# Shaping an antibody interface on a UspA domain-containing protein

A tryptophan sits on a helix of the UspA domain-containing protein from Owenia fusiformis, with polar and acidic residues farther along and a methionine-bearing loop nearby. This surface is the target for an antibody Fv. All structures and binding outcomes here come from computation, and none has been measured.

Target sequence: MATQSNGRIVVIPVDSSDHAARAFNWYIDNIHSSQHRIHIIHVGEPIMPSTGSSLKSFNTEIWEAMLQEESRKAEELISRYTEKIKVLNIEAETYHEFSNNAGHAIVKYSEKHDASMIVMGSRGLGAIRRTFLGSVSDYVLHHANLPVLVIPKKNNAKAT

Starting antibody: VH: QVQLQESGGGLVNLGGSMTLSCVASGFDGIMYSESWVRQTPEKTLELVAAIIEELDDTYYPDTLKGRVTISRDNAKKTLYLQMSSLNFEDTALYYCARKNIYYSRIEYWGQGTTVTVSS VL: DIELTQSPPSLPVSLGDQVSISCRSSQSPQDKRVENYRHWYLQKPGQSPKLVIYKTSKRFSGVPDRFSGSGSGTDFTLKISRVAAEDLGLYFCSQSKLLRVTFGSGTKLEIK

Computed backbone of the complex, before any changes:
């Protein structure tokens, strides 16, 4: 019996870090097949004045310019991944939003689209060197109700 | 499914007042500015009022300042436009609209509600 | 405030034609990011306006690649490479800031 027209959706959260790129490349090299569809998602951090500040105490034009720059960065990041995917002739979708809780946004997106799995780096931008998992991957691992694959950094400093 | 639905239009006498409402449904929260945009009988589009609730900030064009007020009821997810001292130039189709602030673009428009000012 | 001069006001076409709609701002851009504020909307008959092009040249989701946008200085242009029946309607350029928006006067794209 031939497989129905369904593809399995794989959600790959990205940012500009090497961790995200490594996780993406590892998925492509080791798991991806014609039965998979990729959803590249990016969740940017919102630009806000200080906590509790009103717009009147913060320059509106500067804030607007910062918002525009963040949208440009998000589009550029997504474009770099879609260019890689196009060269590989892989079916993919893209999405981005801004949220104070990237892990929650990733989980919510994945559940909404009935994703088969989430593939992500162990860390992202701003990762704390003393922890094994960044805050986003830690949140996703604790809250997702679907398979999560976390791709760690290779140990370049390994002395064994 | 996201929707914006305006109501409260109709016939109003010269010099009268009215309140328009816009109910939002299906939005997953991200930062938007909300506005009222009207389309005149000549089909021109004009901003009437805008609000960014999170920042407690509003804008009114000079020609309308003093006789329009935009406000929001968060519990009802409803945007309001109060207009007073209505004149014939206020005859228009009134839309509520949501602008994504990161792209400075209006992503959602309602169907509009018609206001007709008569003598 | 910024005024937008949109031309032509009416554009009769045959299906398959290539068309251009122009928009000119009344003030020279002071901000290098002015392209981020320039958008195009289409209002099909009996419908609300819908976004077509944003940031001068970027197609909104679901917009066919026959639509393109460009801009330089005070001018920006919408181009449709081969007009289809679903492209007919009223086009508006806009320049849009956080709390403000200005629209052009509109261009009616219609069959000859």
């Amino acid at each position: 019996m031939a497989t129905q027209s369904n593809g399995r959706i794989v959600v790959i959260p990205v940012d500009s870090s090497d961790h995200a790129a490594r996780a993406f490349n590892w998925y492509i090299d080791n798991i991806h097949s014609s039965q998979h569809r990729i959803h590249i998602i990016h969740v940017g951090e919102p630009i806000m004045p200080s906590t509790g500040s009103s717009l009147k105490s913060f320059n509106t034009e500067i804030w607007e310019a910062m918002l525009q720059e963040e949208s440009r960065k998000a589009e550029e990041l997504i474009s770099r991944y879609t260019e890689k995917i196009k060269v590989l002739n892989i079916e993919a979708e893209t999405y981005h939003e801004f949220s104070n809780n990237a892990g929650h946004a990733i989980v919510k997106y994945s559940e909404k689209h009935d994703a088969s799995m989430i593939v992500m780096g162990s860390r992202g931008l701003g990762a704390i060197r003393r922890t094994f998992l960044g805050s986003v991957s830690d949140y996703v691992l604790h809250h997702a109700n679907l398979p999560v694959l976390v791709i760690p950094k290779k140990n370049n400093a390994k002395a064994t | 499914q996201v929707q914006l639905q305006e109501s409260g239009g109709g016939l109003v006498n010269l010099g009268g007042s009215m309140t328009l409402s816009c109910v939002a449904s299906g939005f997953d929260g991200i930062m938007y500015s909300e506005s009222w945009v009207r389309q005149t009988p000549e089909k021109t589009l004009e901003l009437v009022a805008a609000i960014i609730e999170e920042l407690d900030d509003t804008y009114y064009p000079d020609t309308l300042k003093g006789r329009v007020t935009i406000s929001r009821d968060n519990a009802k997810k409803t945007l309001y436009l109060q207009m007073s001292s209505l004149n014939f130039e206020d005859t228009a189709l009134y839309y509520c609209a949501r602008k994504n602030i990161y792209y400075s673009r209006i992503e959602y428009w309602g169907q509009g509600t018609t206001v007709t000012v008569s003598s | 405030d910024i005024e937008l001069t949109q031309s032509p006001p009416s554009l009769p076409v045959s299906l398959g034609d290539q068309v251009s709609i122009s928009c000119r701002s009344s003030q020279s851009p002071q901000d290098k990011r002015v392209e981020n504020y320039r958008h195009w909307y289409l209002q099909k008959p009996g419908q609300s306006p819908k976004l077509v092009i944003y940031k001068t040249s970027k197609r909104f989701s679901g917009v066919p690649d026959r639509f393109s946008g460009s801009g330089s200085g005070t001018d920006f242009t919408l181009k449709i490479s081969r007009v289809a029946a679903e492209d007919l309607g009223l086009y508006f350029c806009s320049q849009s800031k956080l709390l403000r928006v200005t629209f052009g006067s509109g261009t009616k794209l219609e069959i000859k």

Antibody residues carry H: or L: for the heavy or light chain, and target residues have no prefix. Numbering is sequential along each chain rather than following an antibody scheme. Each variant is made from, and compared with, the reference, meaning the best design so far.

## The light-chain framework and the heavy-chain loops

The framework residue L:Tyr54 lies against Glu75 and hydrogen bonds to it. What happens with L:Tyr54Met? The variant is a far poorer predicted binder. Methionine makes no lasting contact with the target, and H:Tyr103 also loses touch with Glu75. The tyrosine probably helps organize this edge of the starting interface in a way that a flexible chain with no hydroxyl cannot.

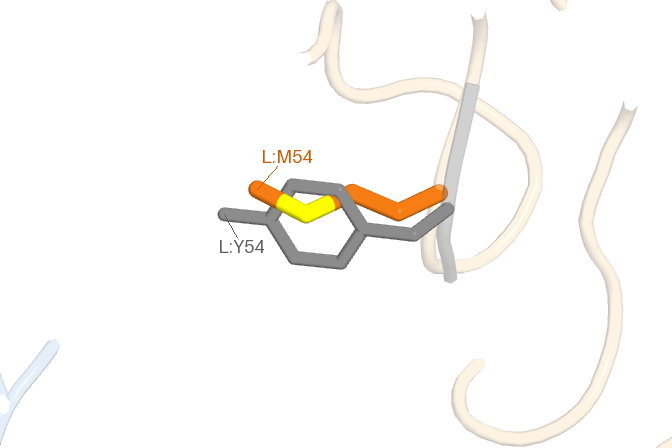
L:Tyr54Met, with the old binder overlaid on the new pose, has the old side chain in gray and the new in orange, while target residues, blue in these close-ups, are too distant to be drawn. Only one of the repeated predictions is pictured each time, with dashes for its possible hydrogen bonds; the text goes by what most predictions agree on, which may be fewer bonds.

In CDR-H3, H:Ile101 rests against Trp63 and Leu67, while H:Ser104 grazes Glu64 and Gln68. How does H:Ile101Val fare together with H:Ser104Thr? Predicted binding is essentially unchanged. Valine keeps Leu67 but loses Trp63, and threonine stays as peripheral as serine. Both mutations conserve the side chain's character, which may explain the tolerance.

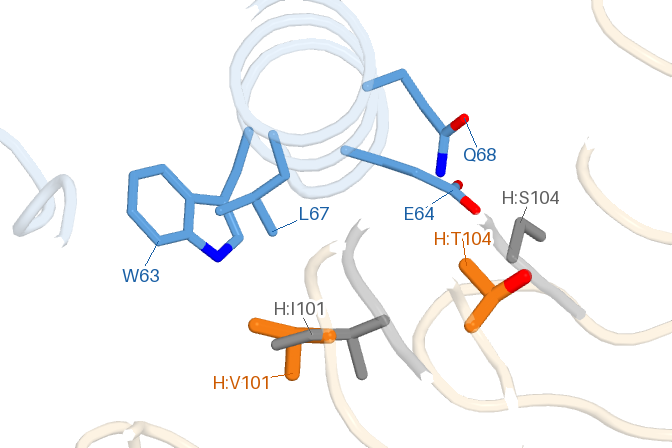
H:Ile101Val and H:Ser104Thr beside Trp63, Glu64, Leu67 and Gln68.

H:Asp28, in CDR-H1, forms a salt bridge with Lys108. Does the extra length of H:Asp28Glu matter? The change is computed to be neutral. Glutamate keeps the bridge and also lies along the lysine, whose flexibility presumably accommodates either acid.

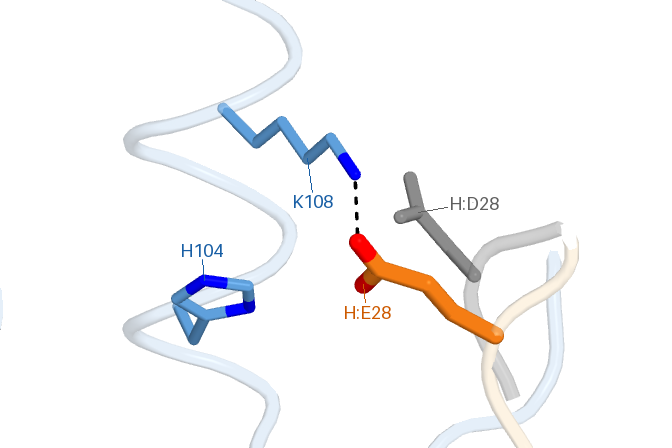
H:Asp28Glu near His104 and Lys108, with the old binder overlaid on the new pose.

H:Tyr103 reaches from CDR-H3 to Ser71 and Glu75 on the helix and to His96 on a strand, where it makes a hydrogen bond. What follows from H:Tyr103Gly? It is computed to be strongly unfavorable. Glycine holds on to nothing, the antibody settles differently, and hydrogen bonds from the H:Tyr102 backbone to Ser71 and from L:Tyr54 to Glu75 disappear. The large ring likely anchors the loop by spanning helix and strand.

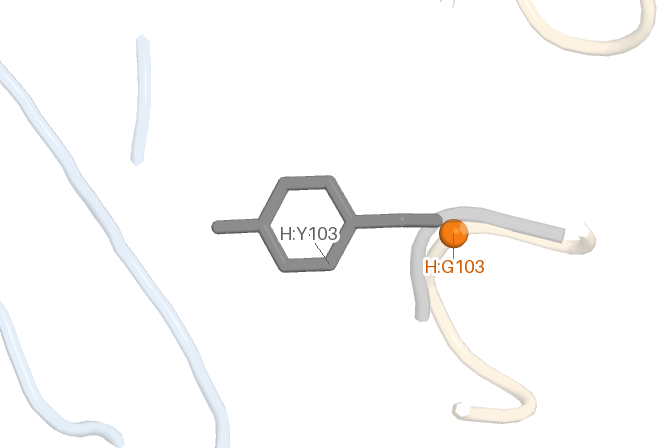
H:Tyr103Gly, with the old binder overlaid on the new pose and no target residue near enough to draw.

## Around Glu75, Trp63 and Lys108

L:Leu98, in CDR-L3, contacts Trp63 and Glu64, and its backbone hydrogen bonds to Glu64. How does L:Leu98Phe do alongside L:Tyr54His, which replaces the tyrosine bonded to Glu75? The result is a poorer predicted binder. Phenylalanine meets Thr60 and Trp63 and keeps the backbone bond, but histidine only brushes Glu75. Histidine's shorter reach is a plausible cause, though the two mutations cannot be separated here.

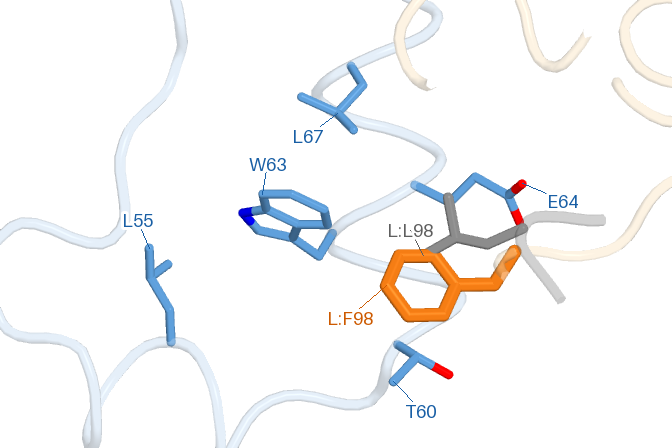
L:Leu98Phe among Leu55, Thr60, Trp63, Glu64 and Leu67.

What if L:Tyr54His is paired instead with H:Asp28Tyr, so that the partners of both Glu75 and Lys108 change? This combination is computed to be unfavorable. The new tyrosine lies against His104 with no salt bridge to Lys108, and the histidine has no persistent target contact. H:Tyr103 and L:Lys58 also slip away from Glu75. Either site could be responsible.

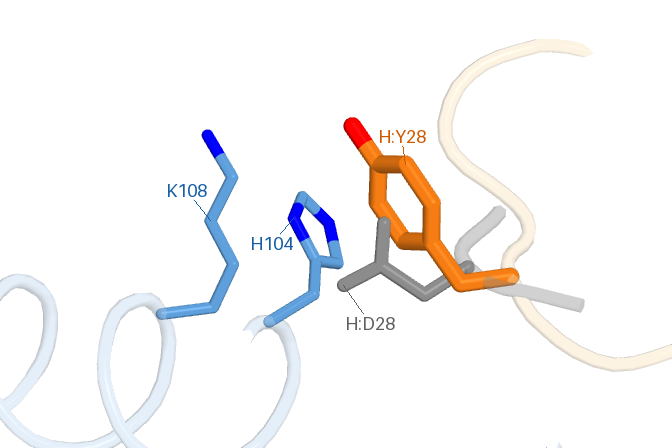
H:Asp28Tyr near His104 and Lys108, with the old binder overlaid on the new pose.

What, then, does H:Asp28Tyr do alone, in place of the acid that pairs with Lys108? Predicted binding stays level. The ring contacts Glu97, His104, Ala105 and Lys108 and hydrogen bonds to Glu97, perhaps making up for the salt bridge. This points to L:Tyr54His as the likelier liability in the preceding pair.

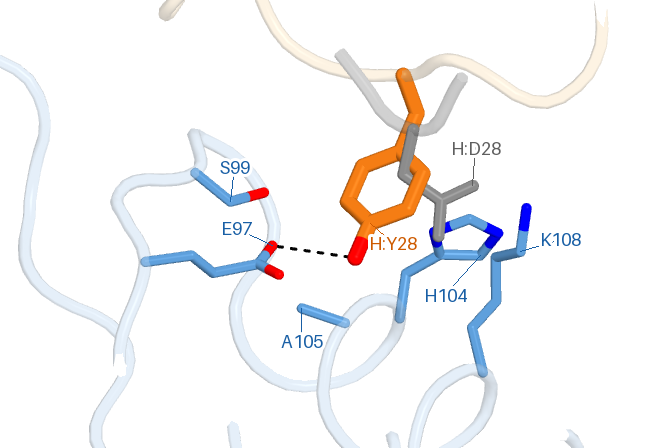
H:Asp28Tyr among Glu97, Ser99, His104, Ala105 and Lys108, with the old binder overlaid on the new pose.

L:Lys55, in CDR-L2, hydrogen bonds to Ser71 and forms a salt bridge with Glu75. What is the effect of L:Lys55Gly? The variant is neither a better nor a poorer predicted binder. Both interactions vanish, while L:Tyr37 gains a hydrogen bond to Gln68. Polar contacts may yield little net benefit when water can serve their partners nearly as well.

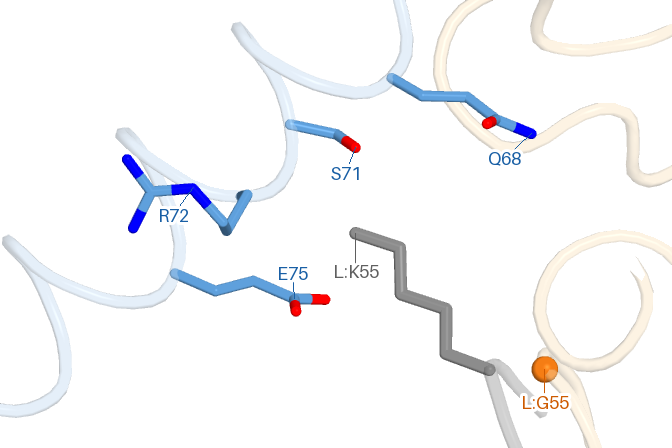
L:Lys55Gly near Gln68, Ser71, Arg72 and Glu75.

L:Leu98 touches Trp63 and Glu64 and bonds to the latter through its backbone. How does L:Leu98Pro compare? It gives a poorer predicted binder. Proline still touches both residues, but the hydrogen bond is gone, and H:Met31 loses Trp63. Proline has no backbone NH to offer a carboxylate, which probably accounts for part of the cost.

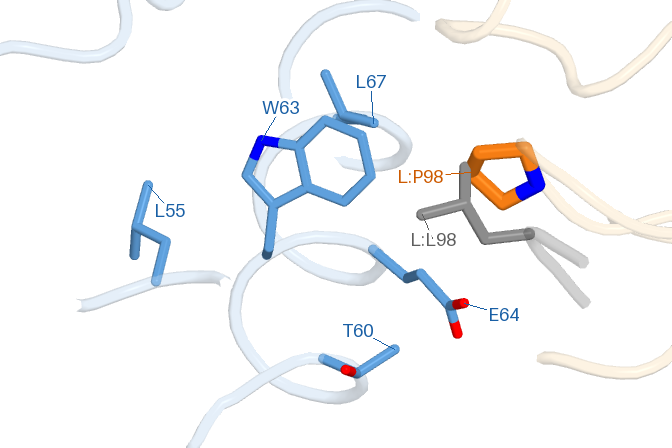
L:Leu98Pro among Leu55, Thr60, Trp63, Glu64 and Leu67.

## CDR-H2 and the light-chain rim

Neither H:Glu54 in CDR-H2 nor L:Glu35 in CDR-L1 makes a sustained contact with the target. What comes of H:Glu54Val with L:Glu35Lys? The variant is a better predicted binder and becomes the reference.

Valine nestles against Pro49 and Trp63, and the backbone of the new lysine hydrogen bonds to Gln68. The antibody repositions, with H:Leu55 and H:Asp57 engaging Thr60 and H:Tyr103 hydrogen bonding to Glu75 as L:Tyr54 gives up that bond. Valine suits the nonpolar patch, and removing acids may ease repulsion from a helix bearing Glu61, Glu64 and Glu75. Neither mutation is tested alone, so the credit belongs to the pair.

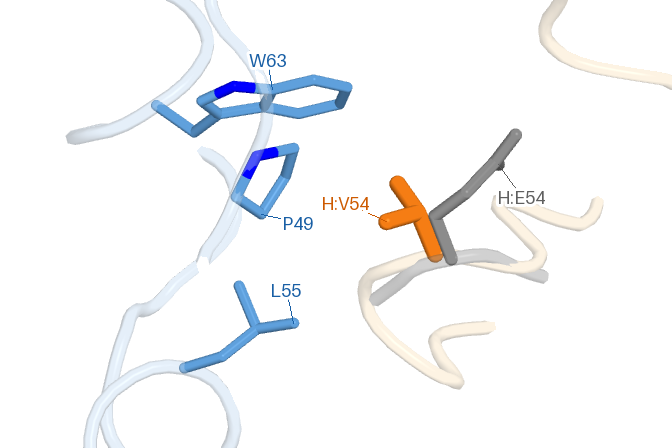
H:Glu54Val beside Pro49, Leu55 and Trp63, with the old binder overlaid on the new pose.

In this reference, L:Arg33 of CDR-L1 leans on Glu61. Does L:Arg33Lys alter the picture? It is computed to make no real difference. Lysine only skims Glu61, Ala65 and Gln68, suggesting that the arginine's contact contributes little as long as the charge stays.

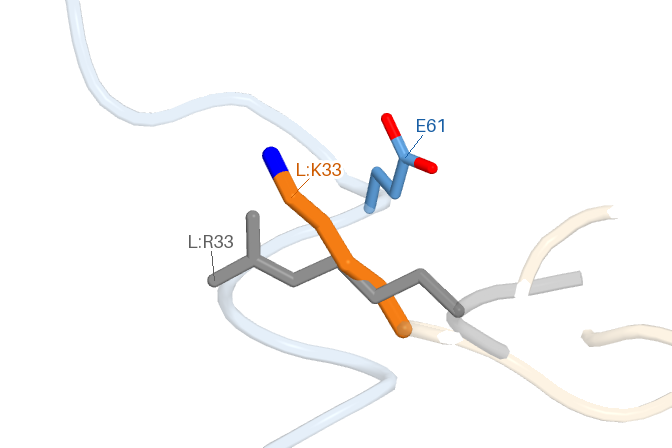
L:Arg33Lys near Glu61.

L:Lys58, in CDR-L2, lies against Glu75. What does L:Lys58Arg bring? The variant is an equivalent predicted binder. Arginine keeps the contact and adds a salt bridge. As with L:Lys55Gly, charge pairing at Glu75 seems to count for little.

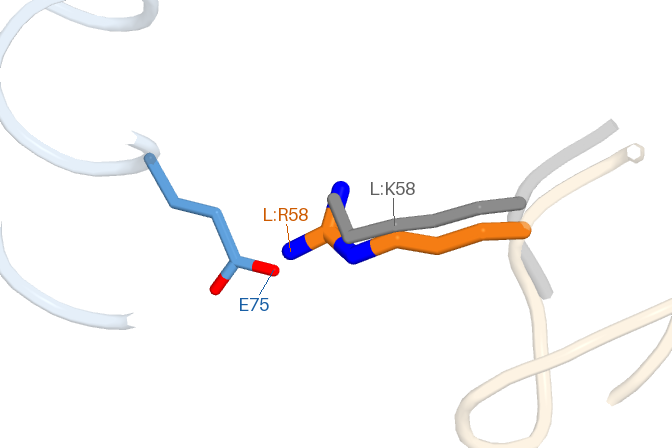
L:Lys58Arg beside Glu75.

How does L:Arg33Gly, at the Glu61 contact, combine with L:Leu98Asn, at the contact with Trp63 and Glu64? Together they make a much poorer predicted binder. Glycine scarcely reaches Gln68, and asparagine keeps Glu64 and the backbone bond but loses Trp63. Hydrogen bonds from H:Tyr102 to Ser71 and from H:Ser104 to Glu64 also go. Removing nonpolar cover from the tryptophan is a likely cost, but the lost charge and added flexibility in CDR-L1 may contribute too.

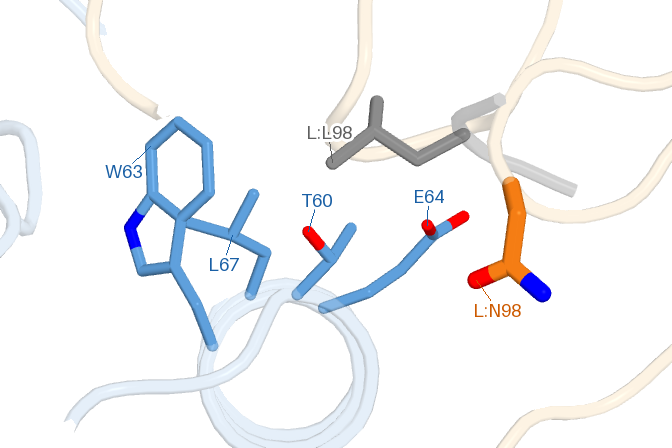
L:Leu98Asn among Thr60, Trp63, Glu64 and Leu67.

## The aliphatic residues facing Trp63

H:Ile52, in CDR-H2, sits against Trp63 in the reference. What does the larger ring of H:Ile52Tyr do there? The mutation is computed to be unfavorable. Tyrosine touches Thr60, Trp63 and Glu64 and hydrogen bonds to Glu64. However, H:Leu55 loses Thr60, and the hydrogen bonds from H:Ser104 to Glu64 and from H:Tyr103 to Glu75 break. The ring may gain its contacts by crowding its neighbors.

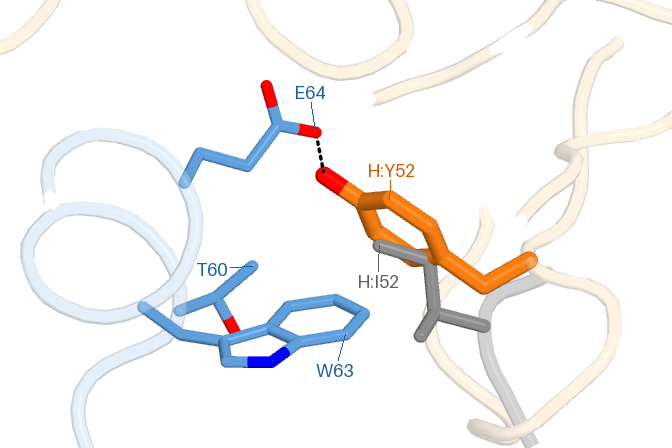
H:Ile52Tyr beside Thr60, Trp63 and Glu64.

H:Ile101 still meets Trp63 and Leu67, and L:Lys58 still meets Glu75. How do H:Ile101Val and L:Lys58Asn work together? The pair is computed to be about neutral. Valine retains both nonpolar partners, while the shorter asparagine hardly reaches Glu75. Either both changes are harmless or their effects offset each other.

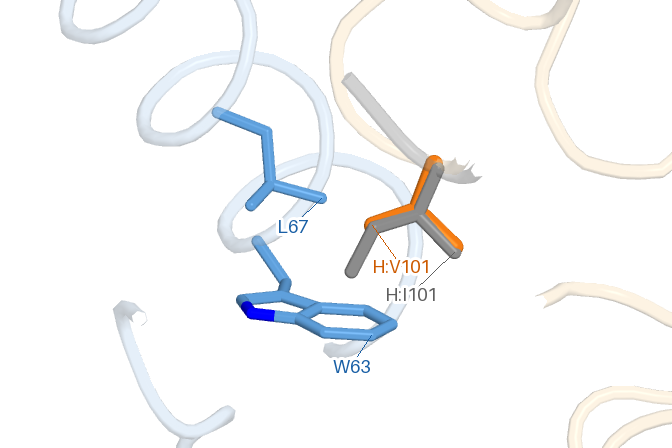
H:Ile101Val beside Trp63 and Leu67.

What about H:Ile101Val by itself, at that same contact with Trp63 and Leu67? It is computed to be favorable and is carried forward. Valine again keeps both partners, and CDR-H2 gains contacts, with H:Leu55 reaching Asn59 and H:Asp56 engaging Lys56. The smaller side chain may let the loops settle more closely, though its own contacts do not explain the gain. Both earlier variants containing this valine are neutral, so the benefit appears to depend on context.

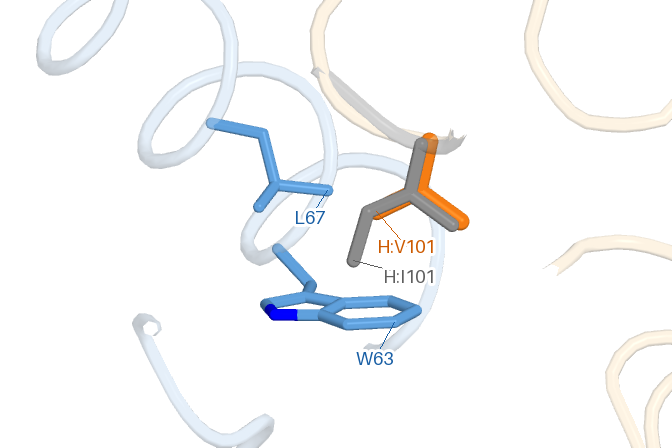
H:Ile101Val as a single mutation, with Trp63 and Leu67.

## What the target asks of a binder

The best design carries H:Glu54Val, L:Glu35Lys and H:Ile101Val. It is a far better predicted binder than the starting antibody, and its interface is modelled with confidence.

Final antibody: VH: QVQLQESGGGLVNLGGSMTLSCVASGFDGIMYSESWVRQTPEKTLELVAAIIEVLDDTYYPDTLKGRVTISRDNAKKTLYLQMSSLNFEDTALYYCARKNVYYSRIEYWGQGTTVTVSS VL: DIELTQSPPSLPVSLGDQVSISCRSSQSPQDKRVKNYRHWYLQKPGQSPKLVIYKTSKRFSGVPDRFSGSGSGTDFTLKISRVAAEDLGLYFCSQSKLLRVTFGSGTKLEIK

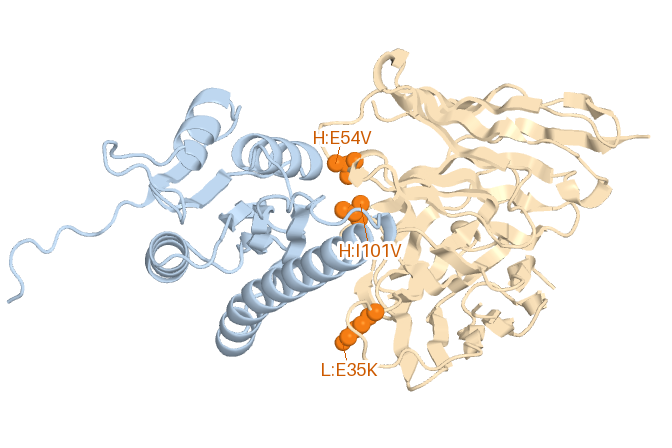
The whole final complex, with the target in pale blue, the binder in pale orange and the side chains that differ from the start as orange spheres.

The predictions favor a ring of modestly sized nonpolar side chains around Trp63, supplied by H:Met31, H:Ile52, H:Val54, H:Leu55, H:Val101 and L:Leu98. This ring extends to Met48, Pro49 and Leu67. L:Leu98 appears to serve both through its nonpolar side chain and through its backbone bond to Glu64.

Farther along the helix, they favor keeping H:Tyr103, which spans Ser71, Glu75 and His96. H:Tyr102, never mutated here, touches Leu67 and Phe98 and bonds to the Ile47 backbone. Tyrosine is also the safest choice at L:54, on evidence from the starting pose, although it is not among the final contacts.

The charged rim is more permissive. H:28 accepts either acid or tyrosine, and single changes at L:33, L:55 and L:58 leave predicted binding level. The predictions argue against stripping the ring from H:Tyr103, putting methionine at L:54, proline at L:98 or a bulky tyrosine at H:52. Less certainly, they argue against histidine at L:54, a polar side chain at L:98, and keeping the acids at H:54 and L:35.